# An antibody Fv against a bacterial Mor transcription activator domain-containing protein

Target sequence, possibly a single domain of the protein: MGYKQANKIFPVDLLNEIQNYVDGQYVYIPRKDGNQKMWGEVNRSKEIISKRNIEIFKKYNNGISVKELASMYYLSPKTIYKVIKKIKSSL

Starting antibody, with each chain numbered sequentially: VH: QVQLVQSGAEVKKPGSSVKVSCKASGGSIYKRVISWVRQAPGQGLEWMGGIILFVGEINYAQKFQGRVTITADESTSTAYMELSSLRSEDTAVYYCARLFYFDTDDPDGYPFAIDIWGQGTTVTVSS VL: QSALTQPASVSASPGQSITISCTGTSSDVGRLDGVSWYQQHPGKAPKLLIFDVSKRASGVSHRFSGSKSGNTASLTISGLQAEDEADYYCASNLNVIITVFGTGTKVTVL

The predicted pose of the binder on its target:
């Protein structure tokens, strides 16, 4: 059974919530059985990514560089640029 | 076609406040940048501030910081600008404006322009 | 506050061409890479003419053209007509929300 890094699997907000219960430990996540609850978890993950992306955009609009944002959020500069462009293009 | 329809002309005394509304018809303001721009008689355009409702971001020109309040209501597609402690120098036409994004290859640029202006609201401040 | 500087007035006869300059006052004002131009007739709201330096807004005559060189943007009106008599403003954004306007140019058709 391989172990996976939580910061590569979970959105930052969800990881922060998990860390309120378990921090610096290994946990088993059971297989889901395919019911509608997992659909709701997918929607929550999209919502958390949207909140992170809005935060990134606000910092950018207030003068924080892409390089600094990449460091702060543990994302590549390419990902930061994509986030910013997606929000700008929706305006 | 989206239009920005502003509230009617106002005559105000010094020291009072004015609140101008700007309703978007035929579209939503939620994902748009809405700006407020004024023009005193015989003068140029002066940016006062702006809002992006879905981001929750508001910026004010430093000249008006502390006297101007910009809000928006997504459910009515209406933006508001309130200017307090009015002076005779605040006599002007007040415009709301909608910015649009034009695509560019420069991710560090700010490729926005105003595509829609409100009809303007005349505010006269006199004793 | 940063400003964009324009000539106060420009005049020419019908059929001639005019050029209106728009110059940033410092490097703090954007590079003018996305400059826009607005036309305003007396008593009317401004109207978008040009965006992204040189792109005409929908319905704008091809007599209007825009260009940029260094820290200076230019609006050219060719084949000047009486209805072109108006005030003209350039603008550029400092961030997604903050817009800086030029000082304005009154165009007179002689």
């Amino acid at each position: 059974m391989g172990y996976k890094q939580a910061n590569k699997i979970f959105p930052v907000d969800l990881l922060n919530e998990i860390q309120n219960y378990v921090d610096g430990q290994y946990v088993y996540i059971p297989r889901k059985d395919g019911n509608q609850k997992m659909w709701g978890e997918v929607n929550r993950s999209k919502e958390i990514i949207s909140k992170r992306n809005i935060e990134i955009f606000k910092k950018y609009n207030n003068g924080i560089s892409v390089k600094e944002l990449a460091s702060m959020y543990y994302l590549s500069p390419k990902t930061i640029y994509k986030v910013i462009k997606k929000i700008k293009s929706s305006l | 076609q989206v239009q920005l329809v502003q509230s009617g002309a106002e005559v105000k005394k010094p020291g009072s406040s004015v609140k101008v509304s700007c309703k978007a018809s035929g579209g939503s303001i939620y994902k748009r940048v809405i700006s407020w721009v004024r023009q005193a008689p015989g003068q140029g355009l002066e940016w006062m501030g702006g809002i992006i409702l879905f981001v929750g971001e508001i910026n004010y020109a430093q000249k008006f910081q502390g006297r101007v309040t910009i809000t928006a209501d997504e459910s009515t597609s209406t933006a508001y600008m309130e200017l307090s402690s009015l002076r005779s120098e605040d006599t002007a036409v007040y415009y709301c404006a909608r910015l649009f994004y034009f695509d560019t290859d420069d991710p560090d640029g700010y490729p926005f322009a105003i595509d829609i202006w409100g009809q303007g609201t005349t505010v006269t401040v006199s004793s | 506050q940063s400003a964009l500087t324009q000539p106060a007035s420009v005049s020419a006869s019908p059929g001639q061409s005019i050029t209106i300059s728009c110059t940033g006052t410092s490097s703090d004002v954007g590079r003018l890479d996305g400059v826009s131009w607005y036309q305003q007739h007396p008593g009317k709201a401004p109207k978008l003419l040009i965006f992204d330096v040189s792109k005409r807004a929908s319905g704008v005559s091809h007599r209007f053209s825009g260009s940029k060189s260094g820290n200076t943007a230019s609006l050219t009106i060719s084949g000047l007509q009486a209805e072109d008599e108006a005030d003209y403003y350039c603008a550029s954004n400092l961030n997604v929300i903050i817009t800086v306007f030029g000082t304005g140019t009154k165009v007179t058709v002689l």

The site is a largely helical part of the target, from Ile54 to Leu91, that mixes hydrophobic, polar and positively charged side chains. All structures and binding outcomes here are computed, not measured. The starting antibody has no reliable predicted pose, so its contacts cannot be assigned.

## Round 1: heavy-chain Gly56Phe

This swap puts an aromatic ring on a CDR-H2 glycine with no known partner. The predicted association seems to hold. The pose stays uncertain, and the swap is dropped.

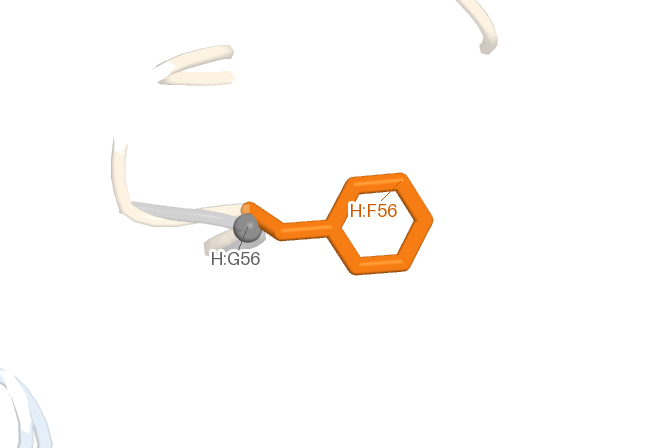
Heavy-chain Gly56Phe has no target residue near enough to draw; close-ups show old side chains gray, new ones orange and target residues blue. Dashes in these pictures mark polar contacts in a single prediction; the text counts only contacts that most of the models share.

## Round 2: heavy-chain Asp103Tyr, light-chain Val96Ile

CDR-H3 trades an acid for a ring, while CDR-L3 gains a carbon. The modelled grip is about as tight as before. No dependable pose emerges, and neither swap stays.

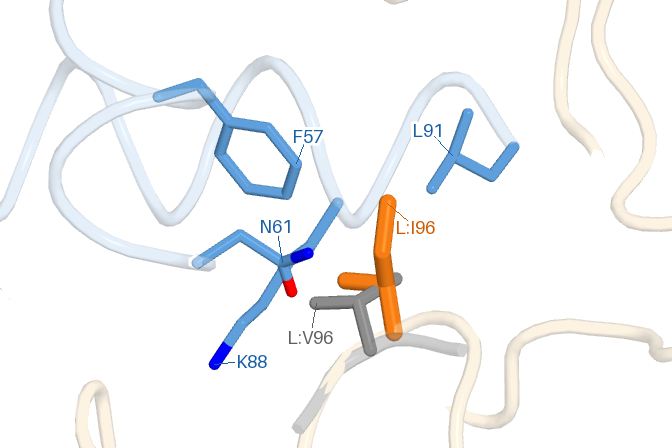
Light-chain Val96Ile is shown with target Phe57, Asn61, Lys88 and Leu91.

## Round 3: heavy-chain Asp103Val, Pro111Glu

CDR-H3 loses one acid and gains another in place of a rigid proline. This binder is expected to bind about as tightly as the best design so far. Still unplaced, it is set aside.

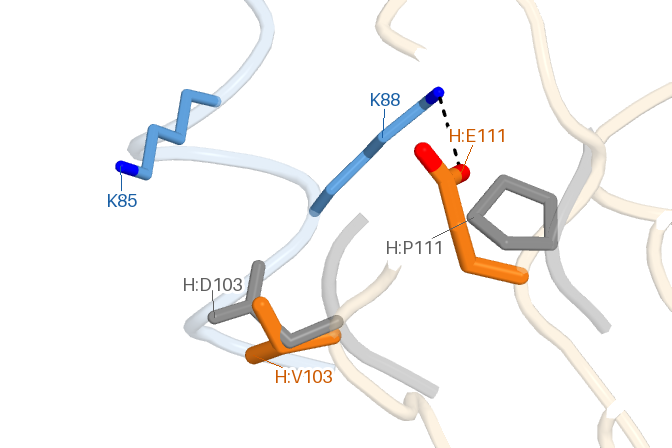
Heavy-chain Asp103Val and Pro111Glu are shown with target Lys85 and Lys88.

## Round 4: heavy-chain Tyr110Asn, light-chain Val96Arg

A CDR-H3 ring becomes a small amide, and CDR-L3 gains a positive charge. Predicted binding is down, so both are discarded. Without a trustworthy pose, the cause is unclear.

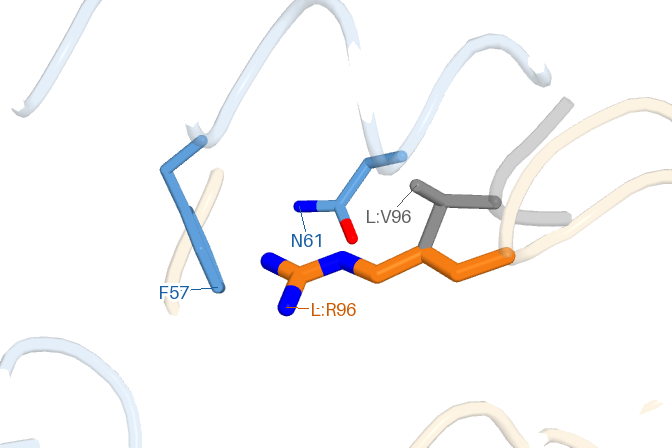
Light-chain Val96Arg is shown with target Phe57 and Asn61, the old binder overlaid on the new pose.

## Round 5: heavy-chain Val55Ile, Glu57Lys

CDR-H2 receives a larger hydrophobe and a charge reversal. The computed interaction loses strength, and the pair is dropped. Lysine may suit this lysine-rich site poorly, but no reliable contacts support that inference.

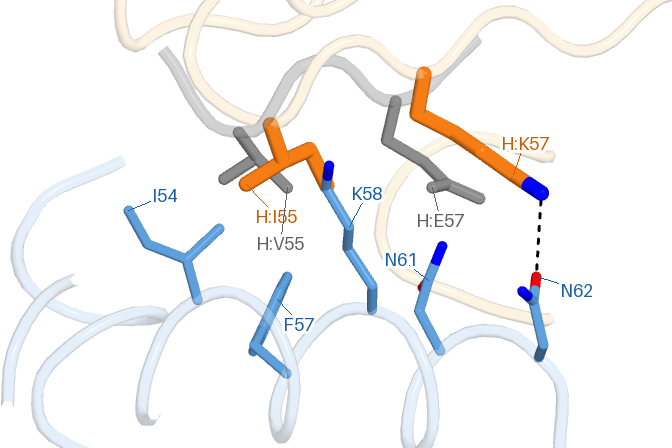
Heavy-chain Val55Ile and Glu57Lys are shown with target Ile54, Phe57, Lys58, Asn61 and Asn62.

## Round 6: heavy-chain Phe54Leu, Gly56Ile

Two CDR-H2 positions take branched aliphatic side chains. The predicted effect on binding is neutral. The pose remains unresolved, and neither is kept.

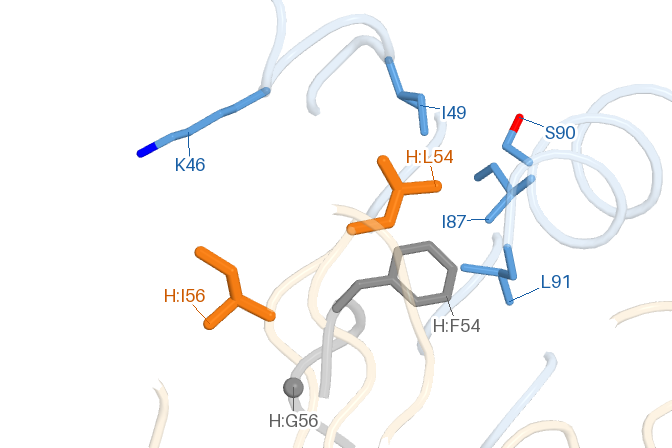
Heavy-chain Phe54Leu and Gly56Ile are shown with target Lys46, Ile49, Ile87, Ser90 and Leu91.

## Round 7: heavy-chain Gly109Ser

A flexible CDR-H3 glycine acquires a small polar side chain. The modelled association appears unchanged. The antibody still lacks a settled position, and glycine stays.

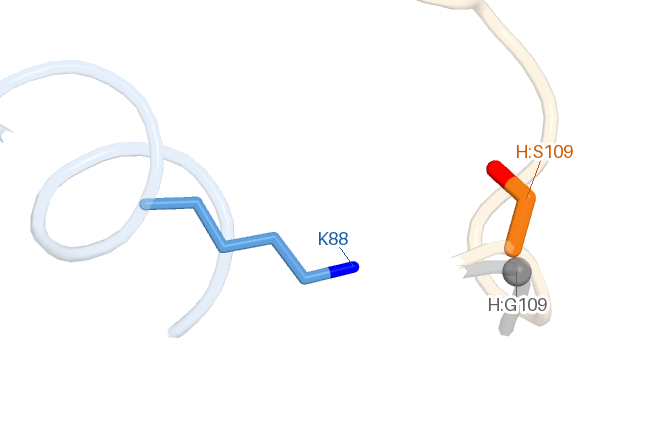
Heavy-chain Gly109Ser is shown with target Lys88.

## Round 8: heavy-chain Tyr110Leu, light-chain Val96Arg

The CDR-L3 arginine returns, now with leucine in CDR-H3. The predicted grip is looser, and both are rejected. As in round 4, the pose is uncertain, and either the added arginine or the missing ring could be responsible.

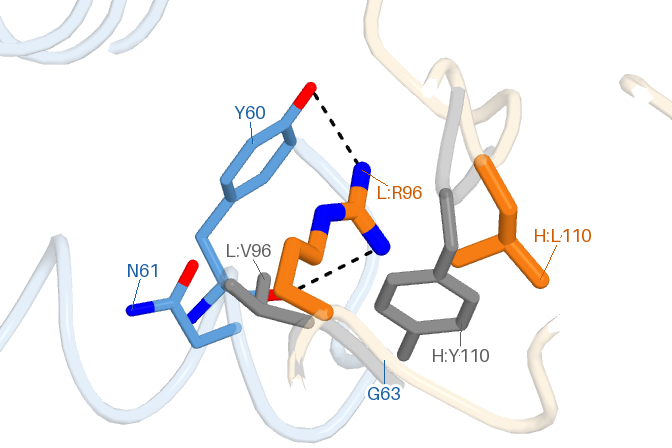
Heavy-chain Tyr110Leu and light-chain Val96Arg are shown with target Tyr60, Asn61 and Gly63, the old binder overlaid on the new pose.

## Round 9: heavy-chain Phe100Leu, Phe112Asp

Two CDR-H3 rings give way to an aliphatic group and an acid. This binder is expected to bind less tightly and is dropped. Lost hydrophobic surface may matter, though no credible pose shows where.

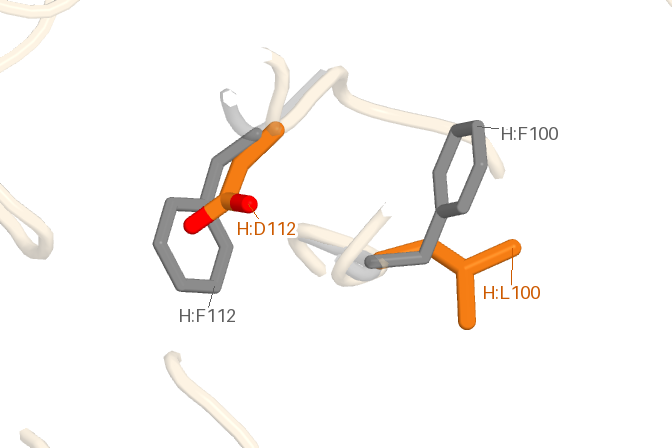
Heavy-chain Phe100Leu and Phe112Asp are shown with the old binder overlaid on the new pose and no target residue near enough to draw.

## Round 10: heavy-chain Lys31Ile, Tyr101Glu

CDR-H1 loses a positive charge, and CDR-H3 exchanges a ring for an acid. Computed binding is down, so the starting antibody remains the best design so far. The uncertain pose offers no explanation.

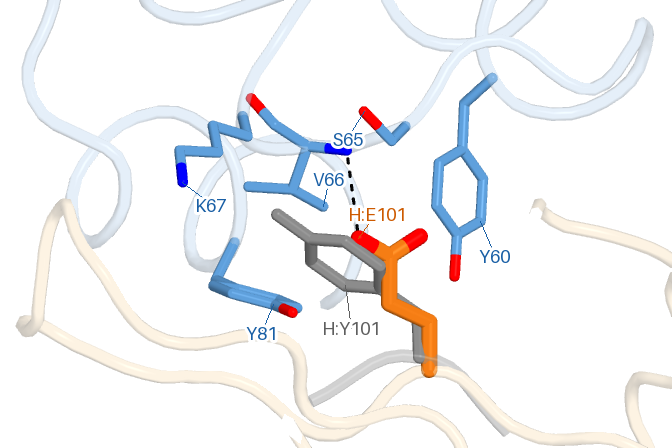
Heavy-chain Tyr101Glu is shown with target Tyr60, Ser65, Val66, Lys67 and Tyr81, the old binder overlaid on the new pose.

## Round 11: heavy-chain Tyr110Phe, light-chain Ile97Thr

CDR-H3 loses a hydroxyl and CDR-L3 gains one, at positions with no established contacts. The predicted interaction gains strength, and both swaps carry forward.

A credible pose now appears. Heavy-chain Phe110 rests against target Tyr60, and light-chain Thr97 grazes target Asn61. Pairing ring with ring and polar group with polar group plausibly helps, but the two contributions cannot be separated.

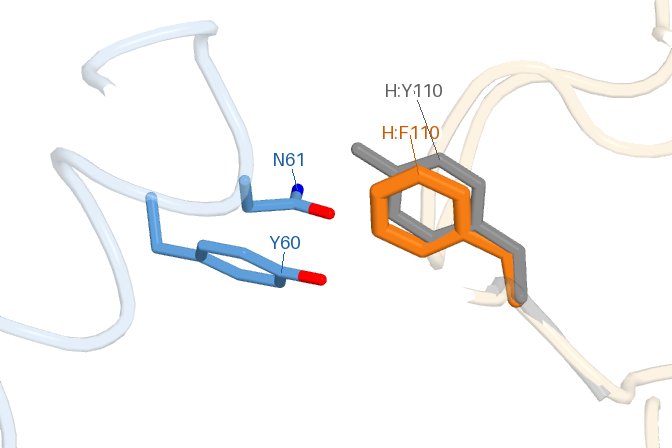
Heavy-chain Tyr110Phe is shown with target Tyr60 and Asn61.

## Round 12: heavy-chain Tyr101Asn

In CDR-H3, Tyr101 lies against target Lys88 and Ser89. Swapping it for asparagine brings a large predicted improvement, and the variant becomes the best design so far.

Asn101 hydrogen-bonds to the backbone of target Lys88. Elsewhere, heavy-chain Glu57 settles against target Lys58 and light-chain Thr97 hydrogen-bonds to target Asn61, while heavy-chain Asp103 loses its salt bridge with target Lys85. A compact, neutral amide probably suits the backbone near this helix end better than a bulky ring. Unlike the glutamate of round 10, it can donate a hydrogen bond.

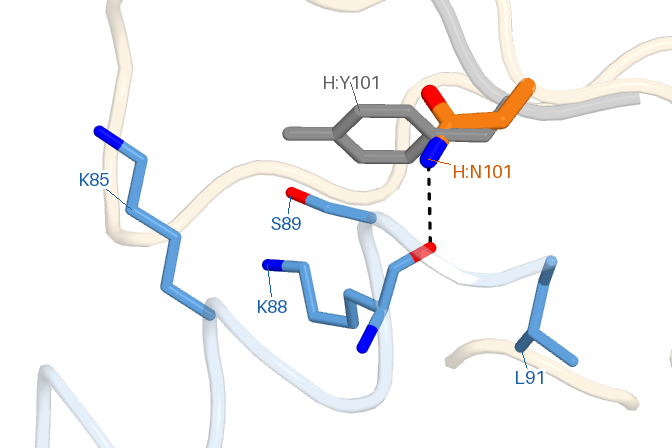
Heavy-chain Tyr101Asn is shown with target Lys85, Lys88, Ser89 and Leu91.

## Round 13: heavy-chain Pro107Glu, Asp108Glu

Both CDR-H3 residues become glutamate. Beforehand, Pro107 touches target Tyr81 and hydrogen-bonds through its backbone to target Lys88, while Asp108 hydrogen-bonds to Tyr81. The modelled association seems to improve, and both swaps are kept.

Glu107 retains the backbone bond. Glu108 both hydrogen-bonds to Tyr81 and lies against it, and its backbone bonds to target Tyr60. Heavy-chain Thr104 now meets target Ser89, Asp105 forms a salt bridge with target Lys85, and the Asp106 backbone bonds to Lys88. Longer reach and a freer loop may together improve the fit.

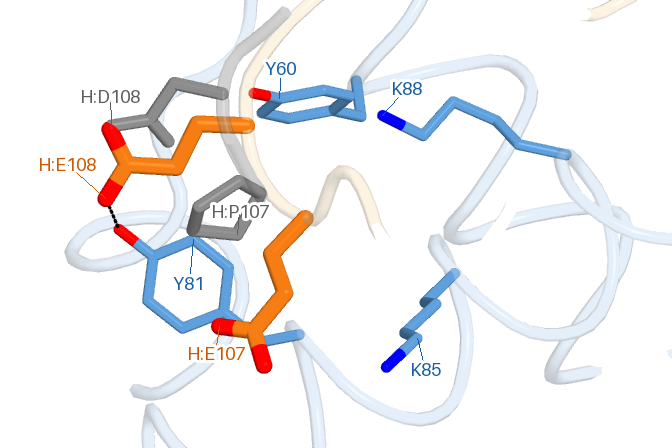
Heavy-chain Pro107Glu and Asp108Glu are shown with target Tyr60, Tyr81, Lys85 and Lys88.

## Round 14: heavy-chain Gly109Ala, Phe112Leu

In CDR-H3, the Gly109 backbone hydrogen-bonds to target Lys88, and Phe112 leans on target Leu91. With alanine and leucine in their places, the predicted grip is far looser, and both are discarded.

Ala109 keeps the bond, but Leu112 only brushes Leu91. Heavy-chain Val33 and Asn101 gain contact with Leu91 as Ile52 loses it, and the Thr104 contact and Asp105 salt bridge disappear. Poorer packing around Leu91 is a plausible cause. Alanine could also strain the loop, although serine here was neutral before a pose emerged.

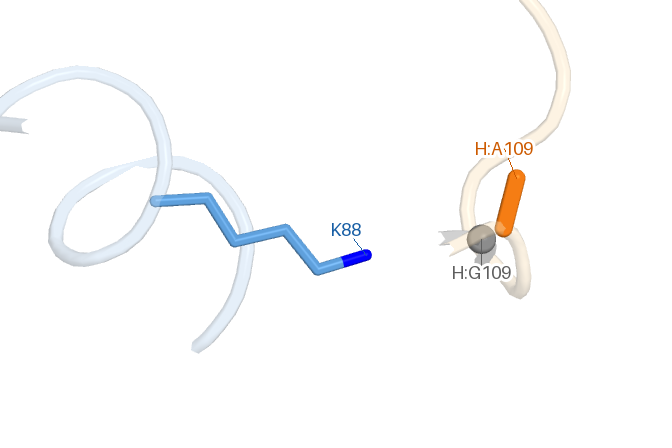
Heavy-chain Gly109Ala is shown with target Lys88.

## Round 15: heavy-chain Phe54Tyr, light-chain Asn95Leu

Phe54 in CDR-H2 contacts target Leu91, while Asn95 in CDR-L3 sits against target Asn61 and hydrogen-bonds to its backbone. After the swaps to tyrosine and leucine, the binder is expected to bind far less tightly, so neither stays.

The pose becomes unreliable again. Leucine cannot make asparagine's side-chain hydrogen bond, and tyrosine may bring a hydroxyl into hydrophobic surroundings. Either could explain the loss.

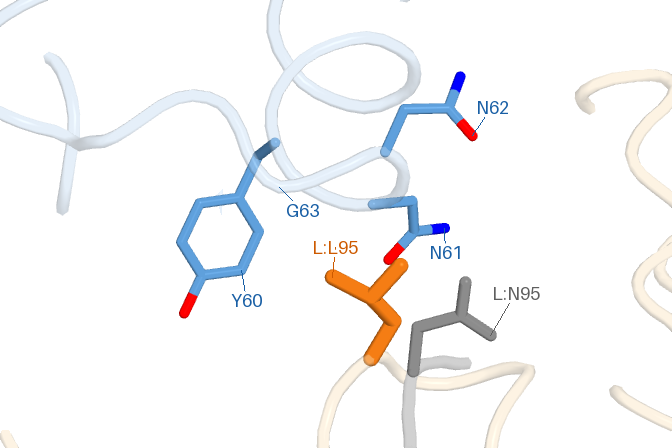
Light-chain Asn95Leu is shown with target Tyr60, Asn61, Asn62 and Gly63.

## Round 16: heavy-chain Leu53Pro, Phe54Val

Proline replaces CDR-H2 Leu53, which has no consistent target contact, and valine replaces Phe54 beside target Leu91. Predicted binding is up, and both swaps are kept.

Pro53 likewise has no regular partner, and Val54 only skims Leu91. Heavy-chain Val33 now meets Leu91, while the Asp105 salt bridge is lost. These contacts do not clearly explain the gain; a stiffer, less bulky loop may seat better.

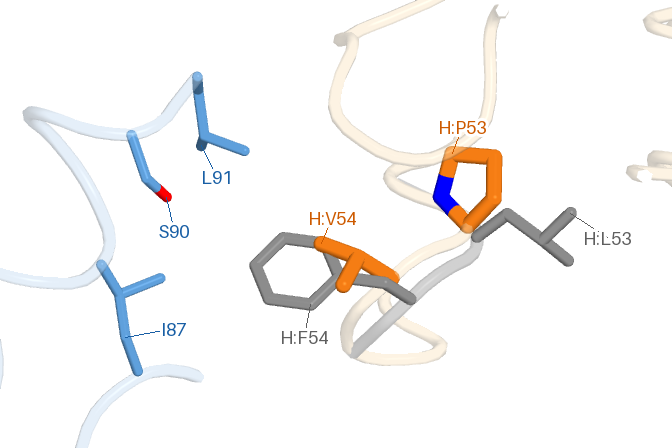
Heavy-chain Leu53Pro and Phe54Val are shown with target Ile87, Ser90 and Leu91.

## What this target wants from a binder

The best design overall comes from round 16, with a confidently modelled interface and far better predicted binding than the start. It carries heavy-chain Leu53Pro, Phe54Val, Tyr101Asn, Pro107Glu, Asp108Glu and Tyr110Phe, plus light-chain Ile97Thr.

Final sequence: VH: QVQLVQSGAEVKKPGSSVKVSCKASGGSIYKRVISWVRQAPGQGLEWMGGIIPVVGEINYAQKFQGRVTITADESTSTAYMELSSLRSEDTAVYYCARLFNFDTDDEEGFPFAIDIWGQGTTVTVSS VL: QSALTQPASVSASPGQSITISCTGTSSDVGRLDGVSWYQQHPGKAPKLLIFDVSKRASGVSHRFSGSKSGNTASLTISGLQAEDEADYYCASNLNVTITVFGTGTKVTVL

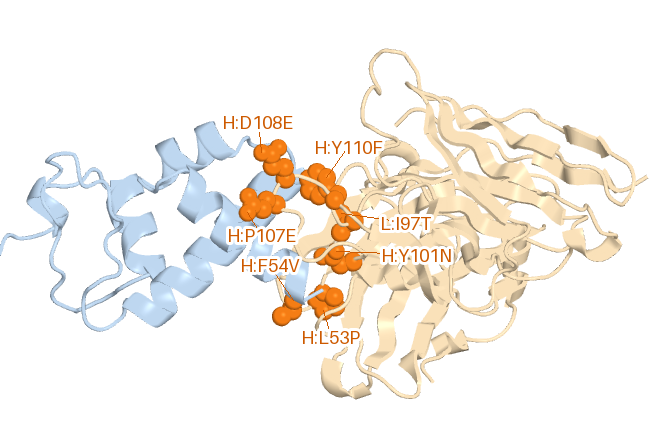
The final complex shows the target in pale blue, the binder in pale orange and side chains that differ from the start as orange spheres.

The predictions favor hydrophobic cover for target Leu91, Phe57 and Ile54, supplied by heavy-chain Val33, Ile52, Val55 and Phe112 and light-chain Val96. They also favor a ring at heavy-chain 110 against target Tyr60.

Target Lys88 is the polar hub. Its backbone bonds to heavy-chain Asn101, the only gain traced to a single swap. It also forms a salt bridge with heavy-chain Asp106 and bonds to the backbones of Glu107 and Gly109. Nearby, target Tyr81 suits the long acid at heavy-chain 108. Target Asn61 and Asn62 call for hydrogen-bonding partners, here heavy-chain Glu57 and Asn59 and light-chain Asn95.

The predictions discourage positive charge at heavy-chain 57 or light-chain 96, removing the rings at heavy-chain 110 or 112, and replacing the amide at light-chain 95. Each warning comes from paired swaps and remains tentative. A salt bridge to target Lys85 appears dispensable, since predicted binding can improve as it is lost.